Engineer: Which surface of the target does the binder cover?

Analyst: A mostly helical face of a TetR/AcrR family transcriptional regulator from Streptomycetaceae, where hydrophobic side chains lie among charged ones and short loops. Every structure and binding effect here is a computed estimate that only experiments could confirm.

Engineer: The target sequence is MNREINMQDLHSEEREAEPSPRFGPALRSRARVLEAAQEAFASEGLGIPLDEIARRAGVGSGTIYRHFTSKEALFETIVLGRLEQLADQAEKLADSDDPAAAFFQFLSLTIEEGSVRRDMVDALAGEDVDASAAVPRTRRRLRRGIGKLLFNTQQAGAVRDDISVADLMALITGLILARNHNDGGAAVPQRVLSVVRDGLRHGCANNVTAVPPVRPDGTDRGEQ

The starting design, a three-helix minibinder, is SYAALWMIMFMYIRLNEEELRPFLDYEEGYLKRKLKEAKEEGDKKKIKDAREALKLIKIIRGKM

Structure prediction before any mutation:
Amino acid sequence: MNREINMQDLHSEEREAEPSPRFGPALRSRARVLEAAQEAFASEGLGIPLDEIARRAGVGSGTIYRHFTSKEALFETIVLGRLEQLADQAEKLADSDDPAAAFFQFLSLTIEEGSVRRDMVDALAGEDVDASAAVPRTRRRLRRGIGKLLFNTQQAGAVRDDISVADLMALITGLILARNHNDGGAAVPQRVLSVVRDGLRHGCANNVTAVPPVRPDGTDRGEQ
Amino acid sequence: SYAALWMIMFMYIRLNEEELRPFLDYEEGYLKRKLKEAKEEGDKKKIKDAREALKLIKIIRGKM
Repeated sequence: MNREINMQDLHSEEREAEPSPRFGPALRSRARVLEAAQEAFASEGLGIPLDEIARRAGVGSGTIYRHFTSKEALFETIVLGRLEQLADQAEKLADSDDPAAAFFQFLSLTIEEGSVRRDMVDALAGEDVDASAAVPRTRRRLRRGIGKLLFNTQQAGAVRDDISVADLMALITGLILARNHNDGGAAVPQRVLSVVRDGLRHGCANNVTAVPPVRPDGTDRGEQ
Repeated sequence: SYAALWMIMFMYIRLNEEELRPFLDYEEGYLKRKLKEAKEEGDKKKIKDAREALKLIKIIRGKM
């Protein structure tokens, strides 16, 4: 008798052929809000009203405020999702049996901008996480993973051993700034990425004395 | 466009405070120049975009 009752319950839920929405309607609403917000912020910026995000997500205004007390809290949650995604990738690649390939793969992932992935949105929807507290912890986790990744590839002899994580982050940030400021709006050209990869390789640190560069502004003091 | 917002966010999520501050200072100066240019051109979309990016920088500085 108990087994027959249990089978009837399971059969009823199996007939819908979907995750049990009756057990998690709030989580599905939260996931829809996160997805809509990410798209809206990317296309329209932070000026979009929270109520408009609710409308696009197909949820009531009261429902969105139950999940997010403010637009800033919503934005911070999306930031955490991206940070967790990057930290996970750094940790995964740091365990690779091919450190050089893993390092350059992570470099490419970091340079590419992107939205929080759908599977990360679903994970965030299932967690009641204080994003303001979690961001610094996850950033530390990310930087530890990057440190391991860089160290492993330096030890393998694939990347020059005179750069730090801070140097690497400055290089990546400079590339992203240059891409963003270019009126063409284009991705970083493959030629530029190739120069960056070549400069990171082991052995490129030992340059001979070079001819002094010509300064663009023609300053007399910059000749060398 | 909104690429500036995502670029600022990626700096925030990756950089420690000491690393982040110089990049925010640089980007703020750049955005203020672009805002002035956009106002002179009367380009409302560029004005809005620059103002939103500057607002995000202010929010991030408040969290540092």

What does F to Y at position 23 do? This residue in the binder's second helix rests on target T173 and L177.

Analyst: It makes a poorer predicted binder, with no reliable pose. The added hydroxyl may be hard to accommodate against that largely nonpolar patch.

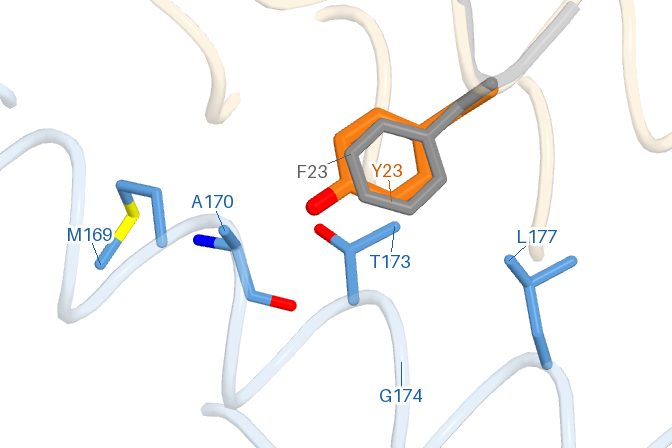
F to Y at position 23, overlaid on the earlier pose near target T173 and L177, with the old side chain gray, the new one orange and target residues blue. Here and below, any dashes link polar atoms that lie close in one sampled model; the discussion ignores those that don't recur across predictions.

Engineer: And Y to M at position 30, where the tyrosine lies against target H181?

Analyst: A large predicted loss, and the binder's placement becomes uncertain. Methionine may be a weak substitute for a flat, polar-tipped side chain beside a histidine.

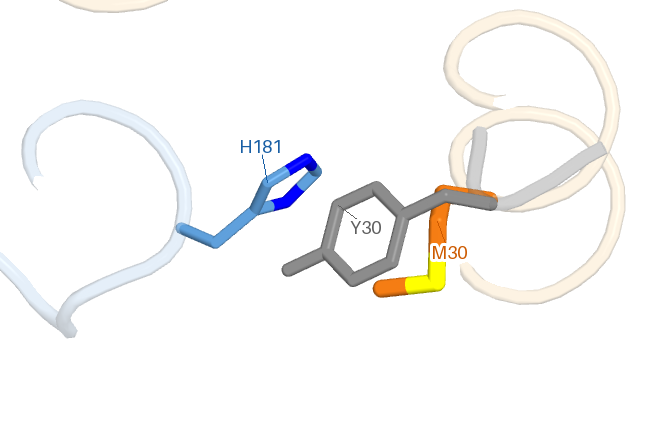
Y to M at position 30, with target H181.

Engineer: Suppose we pair M to L at position 9 with Y to Q at position 30. M9, in the first helix, touches target F75 and V79, while Y30 touches H181.

Analyst: The pair is predicted to destabilize the complex greatly. No dependable pose emerges, and this design alone cannot divide the blame.

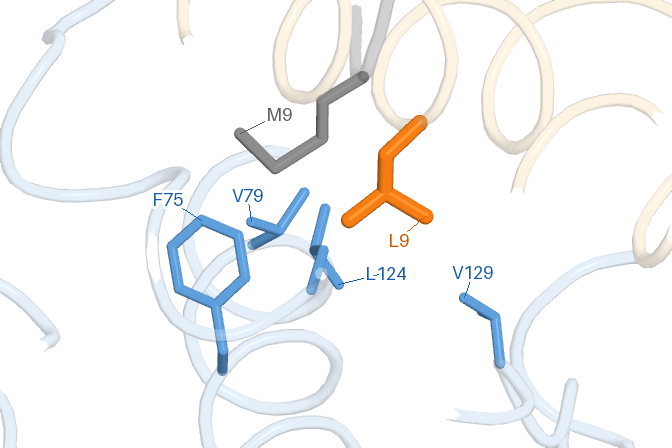
M to L at position 9, with target F75, V79, L124 and V129.

Engineer: How about N to L at position 16? The asparagine sits in a binder loop against target R143.

Analyst: That is a much poorer predicted binder, without a settled pose. Leucine offers arginine no polar partner, and it may also suit the loop's shape less well.

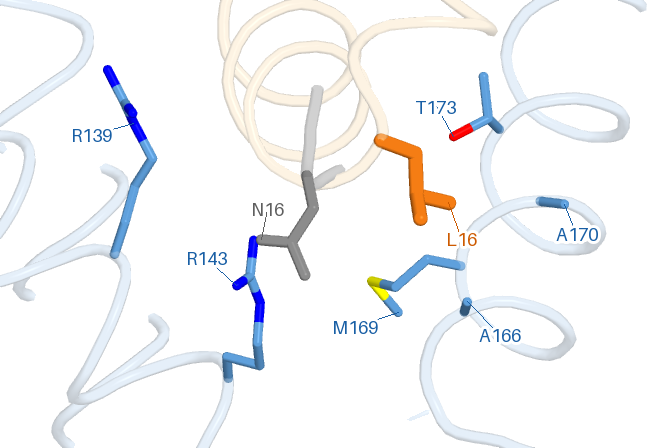
N to L at position 16, with nearby target residues including R139, R143 and M169.

Engineer: What about M to L at position 9 by itself, changing the contact with target F75 and V79?

Analyst: A predicted loss, again with uncertain placement. Branched leucine may fit less well than flexible methionine. The loss is smaller than the pair's, which suggests that Q30 adds harm of its own.

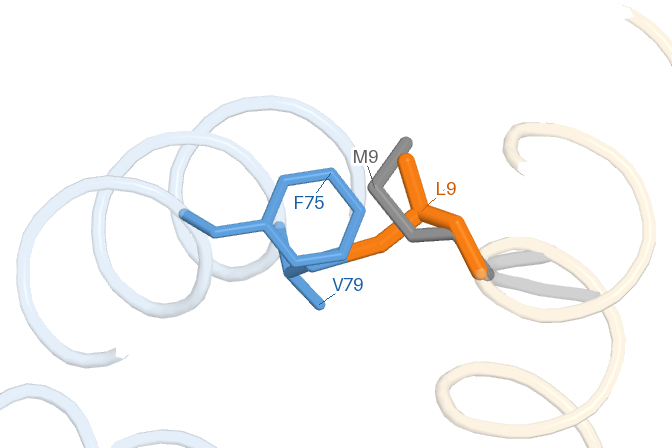
M to L at position 9, with target F75 and V79.

Engineer: In the third helix, L56 leans on target F75. What happens with L to K at position 56?

Analyst: The swap is predicted to destabilize the complex sharply. There is no trustworthy pose to inspect, but putting a charge into a hydrophobic contact is a plausible cause.

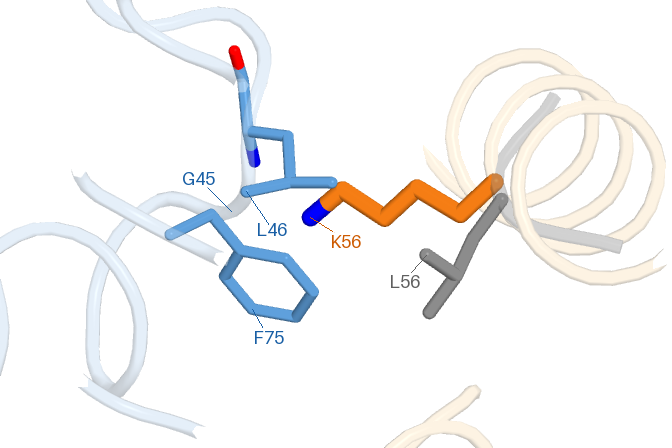
L to K at position 56, overlaid on the earlier pose near target G45, L46 and F75.

Engineer: Take L to I at position 5 with R to K at position 14. L5 touches target G45. R14 touches target T110, and its backbone hydrogen-bonds to R143.

Analyst: Together they give a large predicted loss and no clear pose. Both swaps look conservative, but I cannot tell which does the damage. The starting design remains the best design so far.

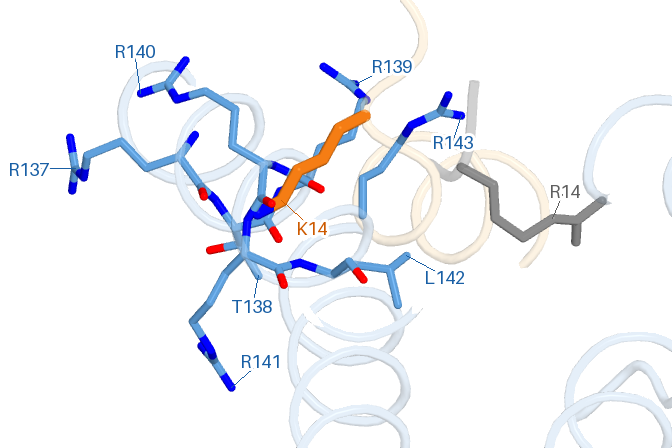
R to K at position 14, overlaid on the earlier pose beside target R137 through R143.

Engineer: And L to Q at position 5, replacing that same leucine against target G45?

Analyst: It is a much better predicted binder and becomes the best design so far. Q5 rests on target L46 and hydrogen-bonds to its backbone. Binder W6 gains target F41 and V79, and M9 gains E76, while R14 leaves T110. An amide probably suits a loop's exposed backbone, though the wider resettling may matter as much.

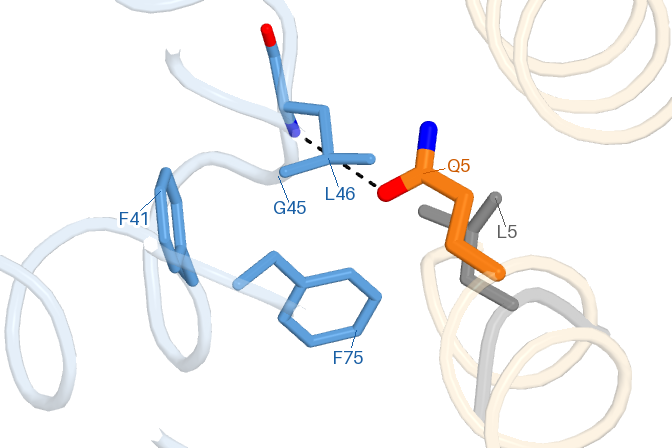
L to Q at position 5, with target F41, G45, L46 and F75.

Engineer: With Q5 in place, what does R to K at position 51 do? The arginine has no consistent target contact.

Analyst: Predicted binding is essentially unchanged, so R51 stays. Lysine keeps the charge and likewise makes no lasting contact.

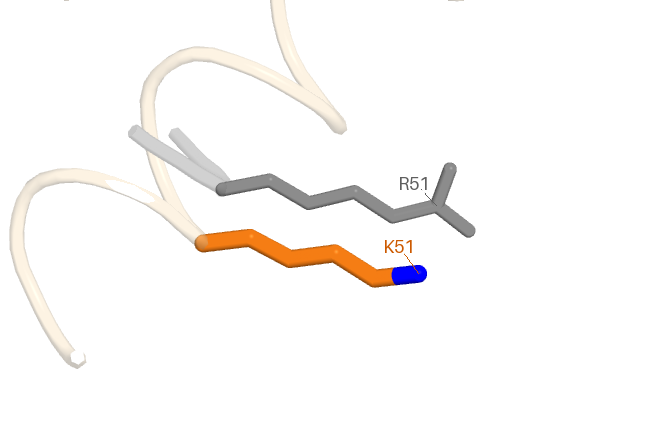
R to K at position 51, with no target residue near enough to draw.

Engineer: Consider N to E at position 16 plus I to W at position 59. N16 touches target R143, and I59 touches target E72.

Analyst: They are predicted to stabilize the complex greatly, and both carry forward. E16 forms a salt bridge with R143, W59 spreads over target E72, A73 and E76, and binder L56 also reaches E72. Charge pairing and broader coverage could each help, but neither swap is isolated.

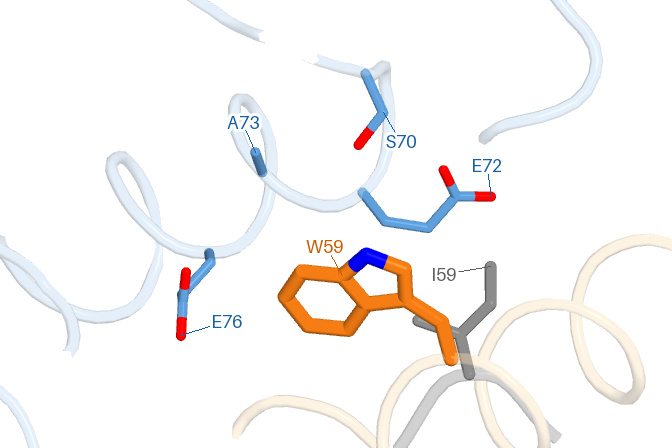
I to W at position 59, with target S70, E72, A73 and E76.

Engineer: What about R to L at position 14? In the best design so far, R14 lies against target L83 and M169, with its backbone still bonded to R143.

Analyst: A predicted gain, so this becomes the best design so far. L14 settles against target L142 and M169, without the bond to R143. Leucine likely suits these hydrophobic neighbors better than a charged side chain does. Elsewhere, binder Y2 trades target S43 for F41, L46 and F75, and W6 leaves F41. Q5 loses its hydrogen bond to L46, so that bond appears dispensable.

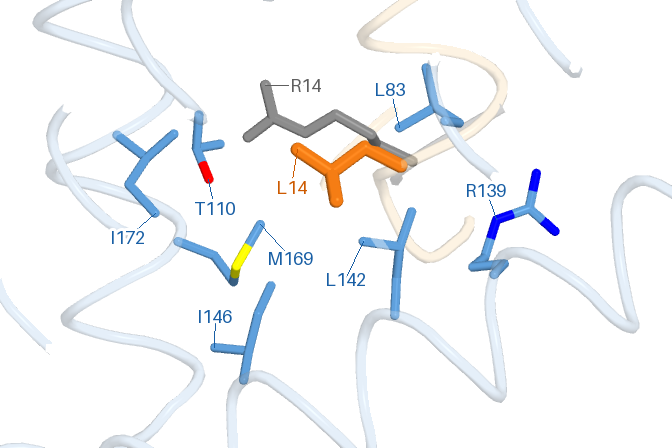
R to L at position 14, with target residues including L83, L142, I146 and M169.

Engineer: On that design, how does Y to R at position 30 fare? The tyrosine still meets target H181.

Analyst: Predicted binding holds about level, and Y30 stays. Arginine both lies against H181 and hydrogen-bonds to it. Its flat, polar end may replace the ring better than methionine or the shorter glutamine, though those swaps are made on the starting design.

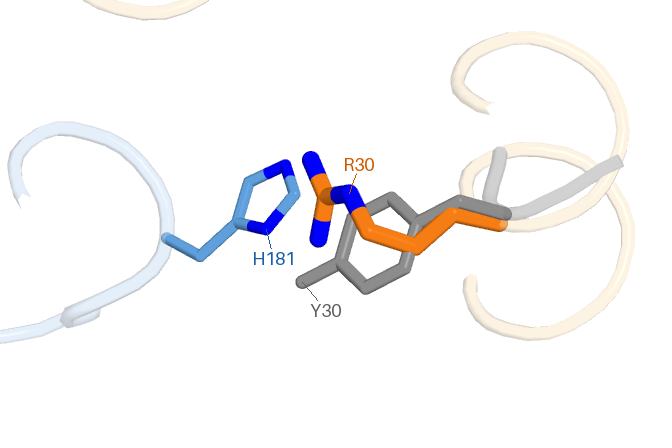
Y to R at position 30, with target H181.

Engineer: And M to I at position 11, where methionine contacts target T173 and I176?

Analyst: Neither a predicted gain nor a loss, so it is not kept. Isoleucine touches the same residues, and binder F10, L15 and E16 pick up contacts with target V79, M169 and R143, respectively. Either hydrophobic shape seems adequate.

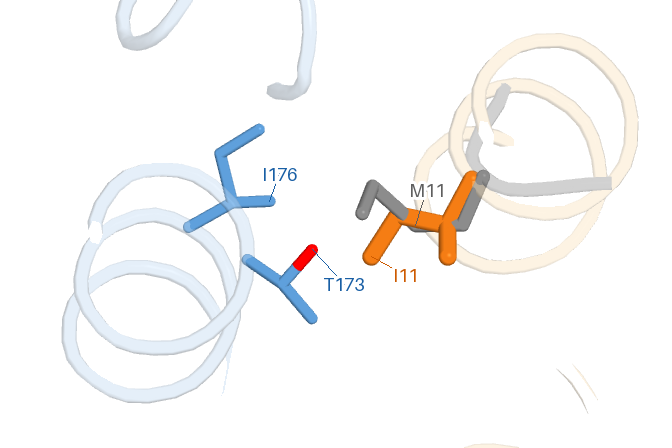
M to I at position 11, with target T173 and I176.

Engineer: Suppose we combine L to M at position 15 and E to D at position 19. The L15 backbone hydrogen-bonds to target R139, and E19 forms a salt bridge with target R143.

Analyst: The predicted complex is about as stable, and neither swap carries forward. M15 keeps the backbone bond and reaches target T173. The shorter D19 loses its bridge, while binder E16 makes one to R143 that is not steady in the best design so far. Binder L14, F23 and K63 also lose contacts, so gains and losses may cancel.

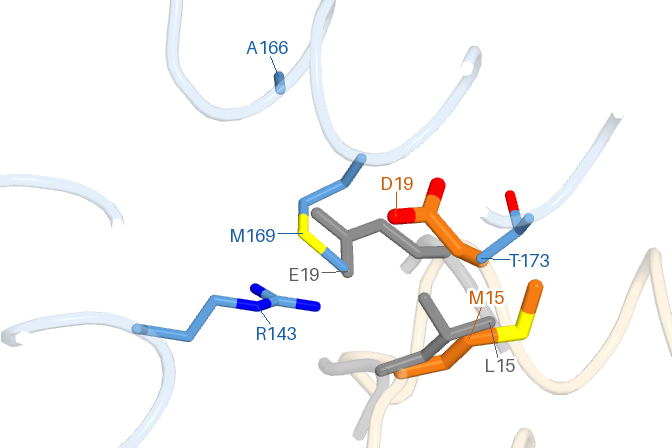
L to M at position 15 and E to D at position 19, with target R143, A166, M169 and T173.

Engineer: What of I to T at position 13? Isoleucine touches target V79, L80, L83 and V135, and its backbone bonds to R139.

Analyst: There is little predicted change, and I13 stays. Threonine gives up V79 and L80 but keeps the rest. Among other shifts, binder F10 moves from L83 to V79, and Y12 hydrogen-bonds to target E76, which may compensate.

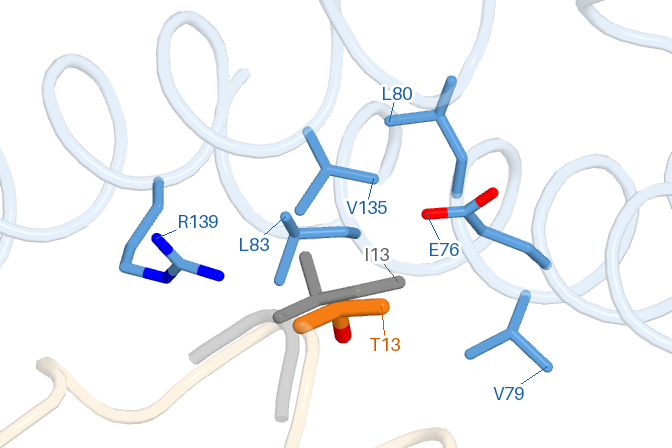
I to T at position 13, with target E76, V79, L80, L83, V135 and R139.

Engineer: How about M to T at position 7 with A to S at position 53? M7 covers target I176, L177 and N180, while A53 has no regular target contact.

Analyst: It is a comparable predicted binder, and neither swap is retained. T7 keeps I176 and hydrogen-bonds to N180 and the backbone of target G114, while S53 stays out of contact. The polar bonds may offset the lost packing against L177.

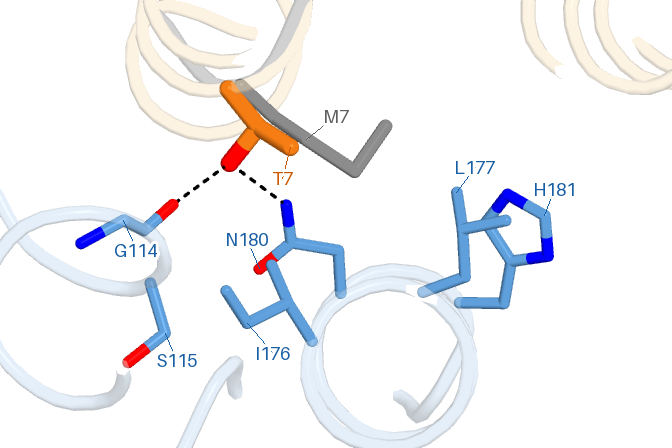
M to T at position 7, with target residues including G114, I176, L177 and N180.

Engineer: And M to F at position 7, against the same target I176, L177 and N180?

Analyst: Predicted binding again hardly moves, so M7 stays. Phenylalanine keeps those contacts, while binder W6 loses target G114. This site seems to accept quite different sizes.

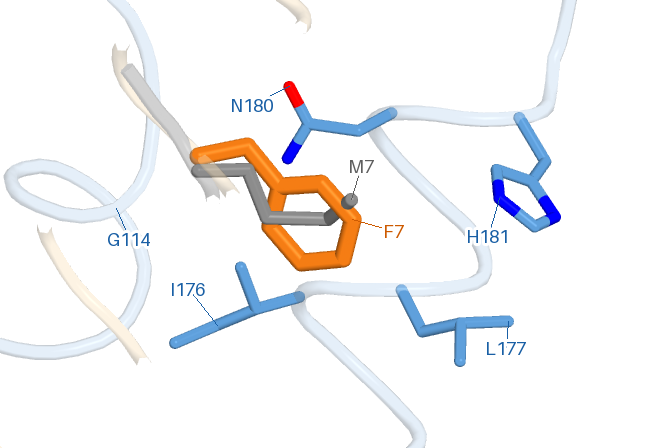
M to F at position 7, with target G114, I176, L177, N180 and H181.

Engineer: Which design comes out best overall?

Analyst: The one carrying Q5, L14, E16 and W59. It is a much better predicted binder than the start, with a confidently modelled interface.

Its sequence is SYAAQWMIMFMYILLEEEELRPFLDYEEGYLKRKLKEAKEEGDKKKIKDAREALKLIKWIRGKM

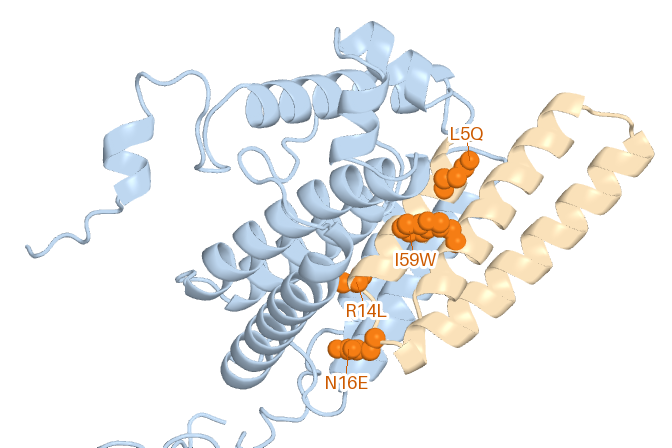
The final complex, with the target pale blue, the binder pale orange and side chains that differ from the start as orange spheres.

Engineer: So what does this target want from a binder?

Analyst: The predictions favor a largely hydrophobic first helix. Binder Y2, W6, M9, F10 and I13 cover the face around target F75, V79 and L83, with leucine at 14 against L142 and M169. On either side, they favor F23 on target L177, L56 on F75, and tyrosine or arginine at 30 beside H181.

Polar groups fit at the edges: glutamine at 5 by the target's L46 loop, acidic side chains near R143, and binder K63 opposite target E76. E16 and W59 are supported only as a pair, and the E16 salt bridge comes and goes. Positions 7, 11, 13 and 51 tolerate the swaps tried, without predicted gain.

Judged on the starting design, the predictions argue against lysine at 56, leucine at 9 or 16, tyrosine at 23, methionine and probably glutamine at 30, and isoleucine at 5 combined with lysine at 14.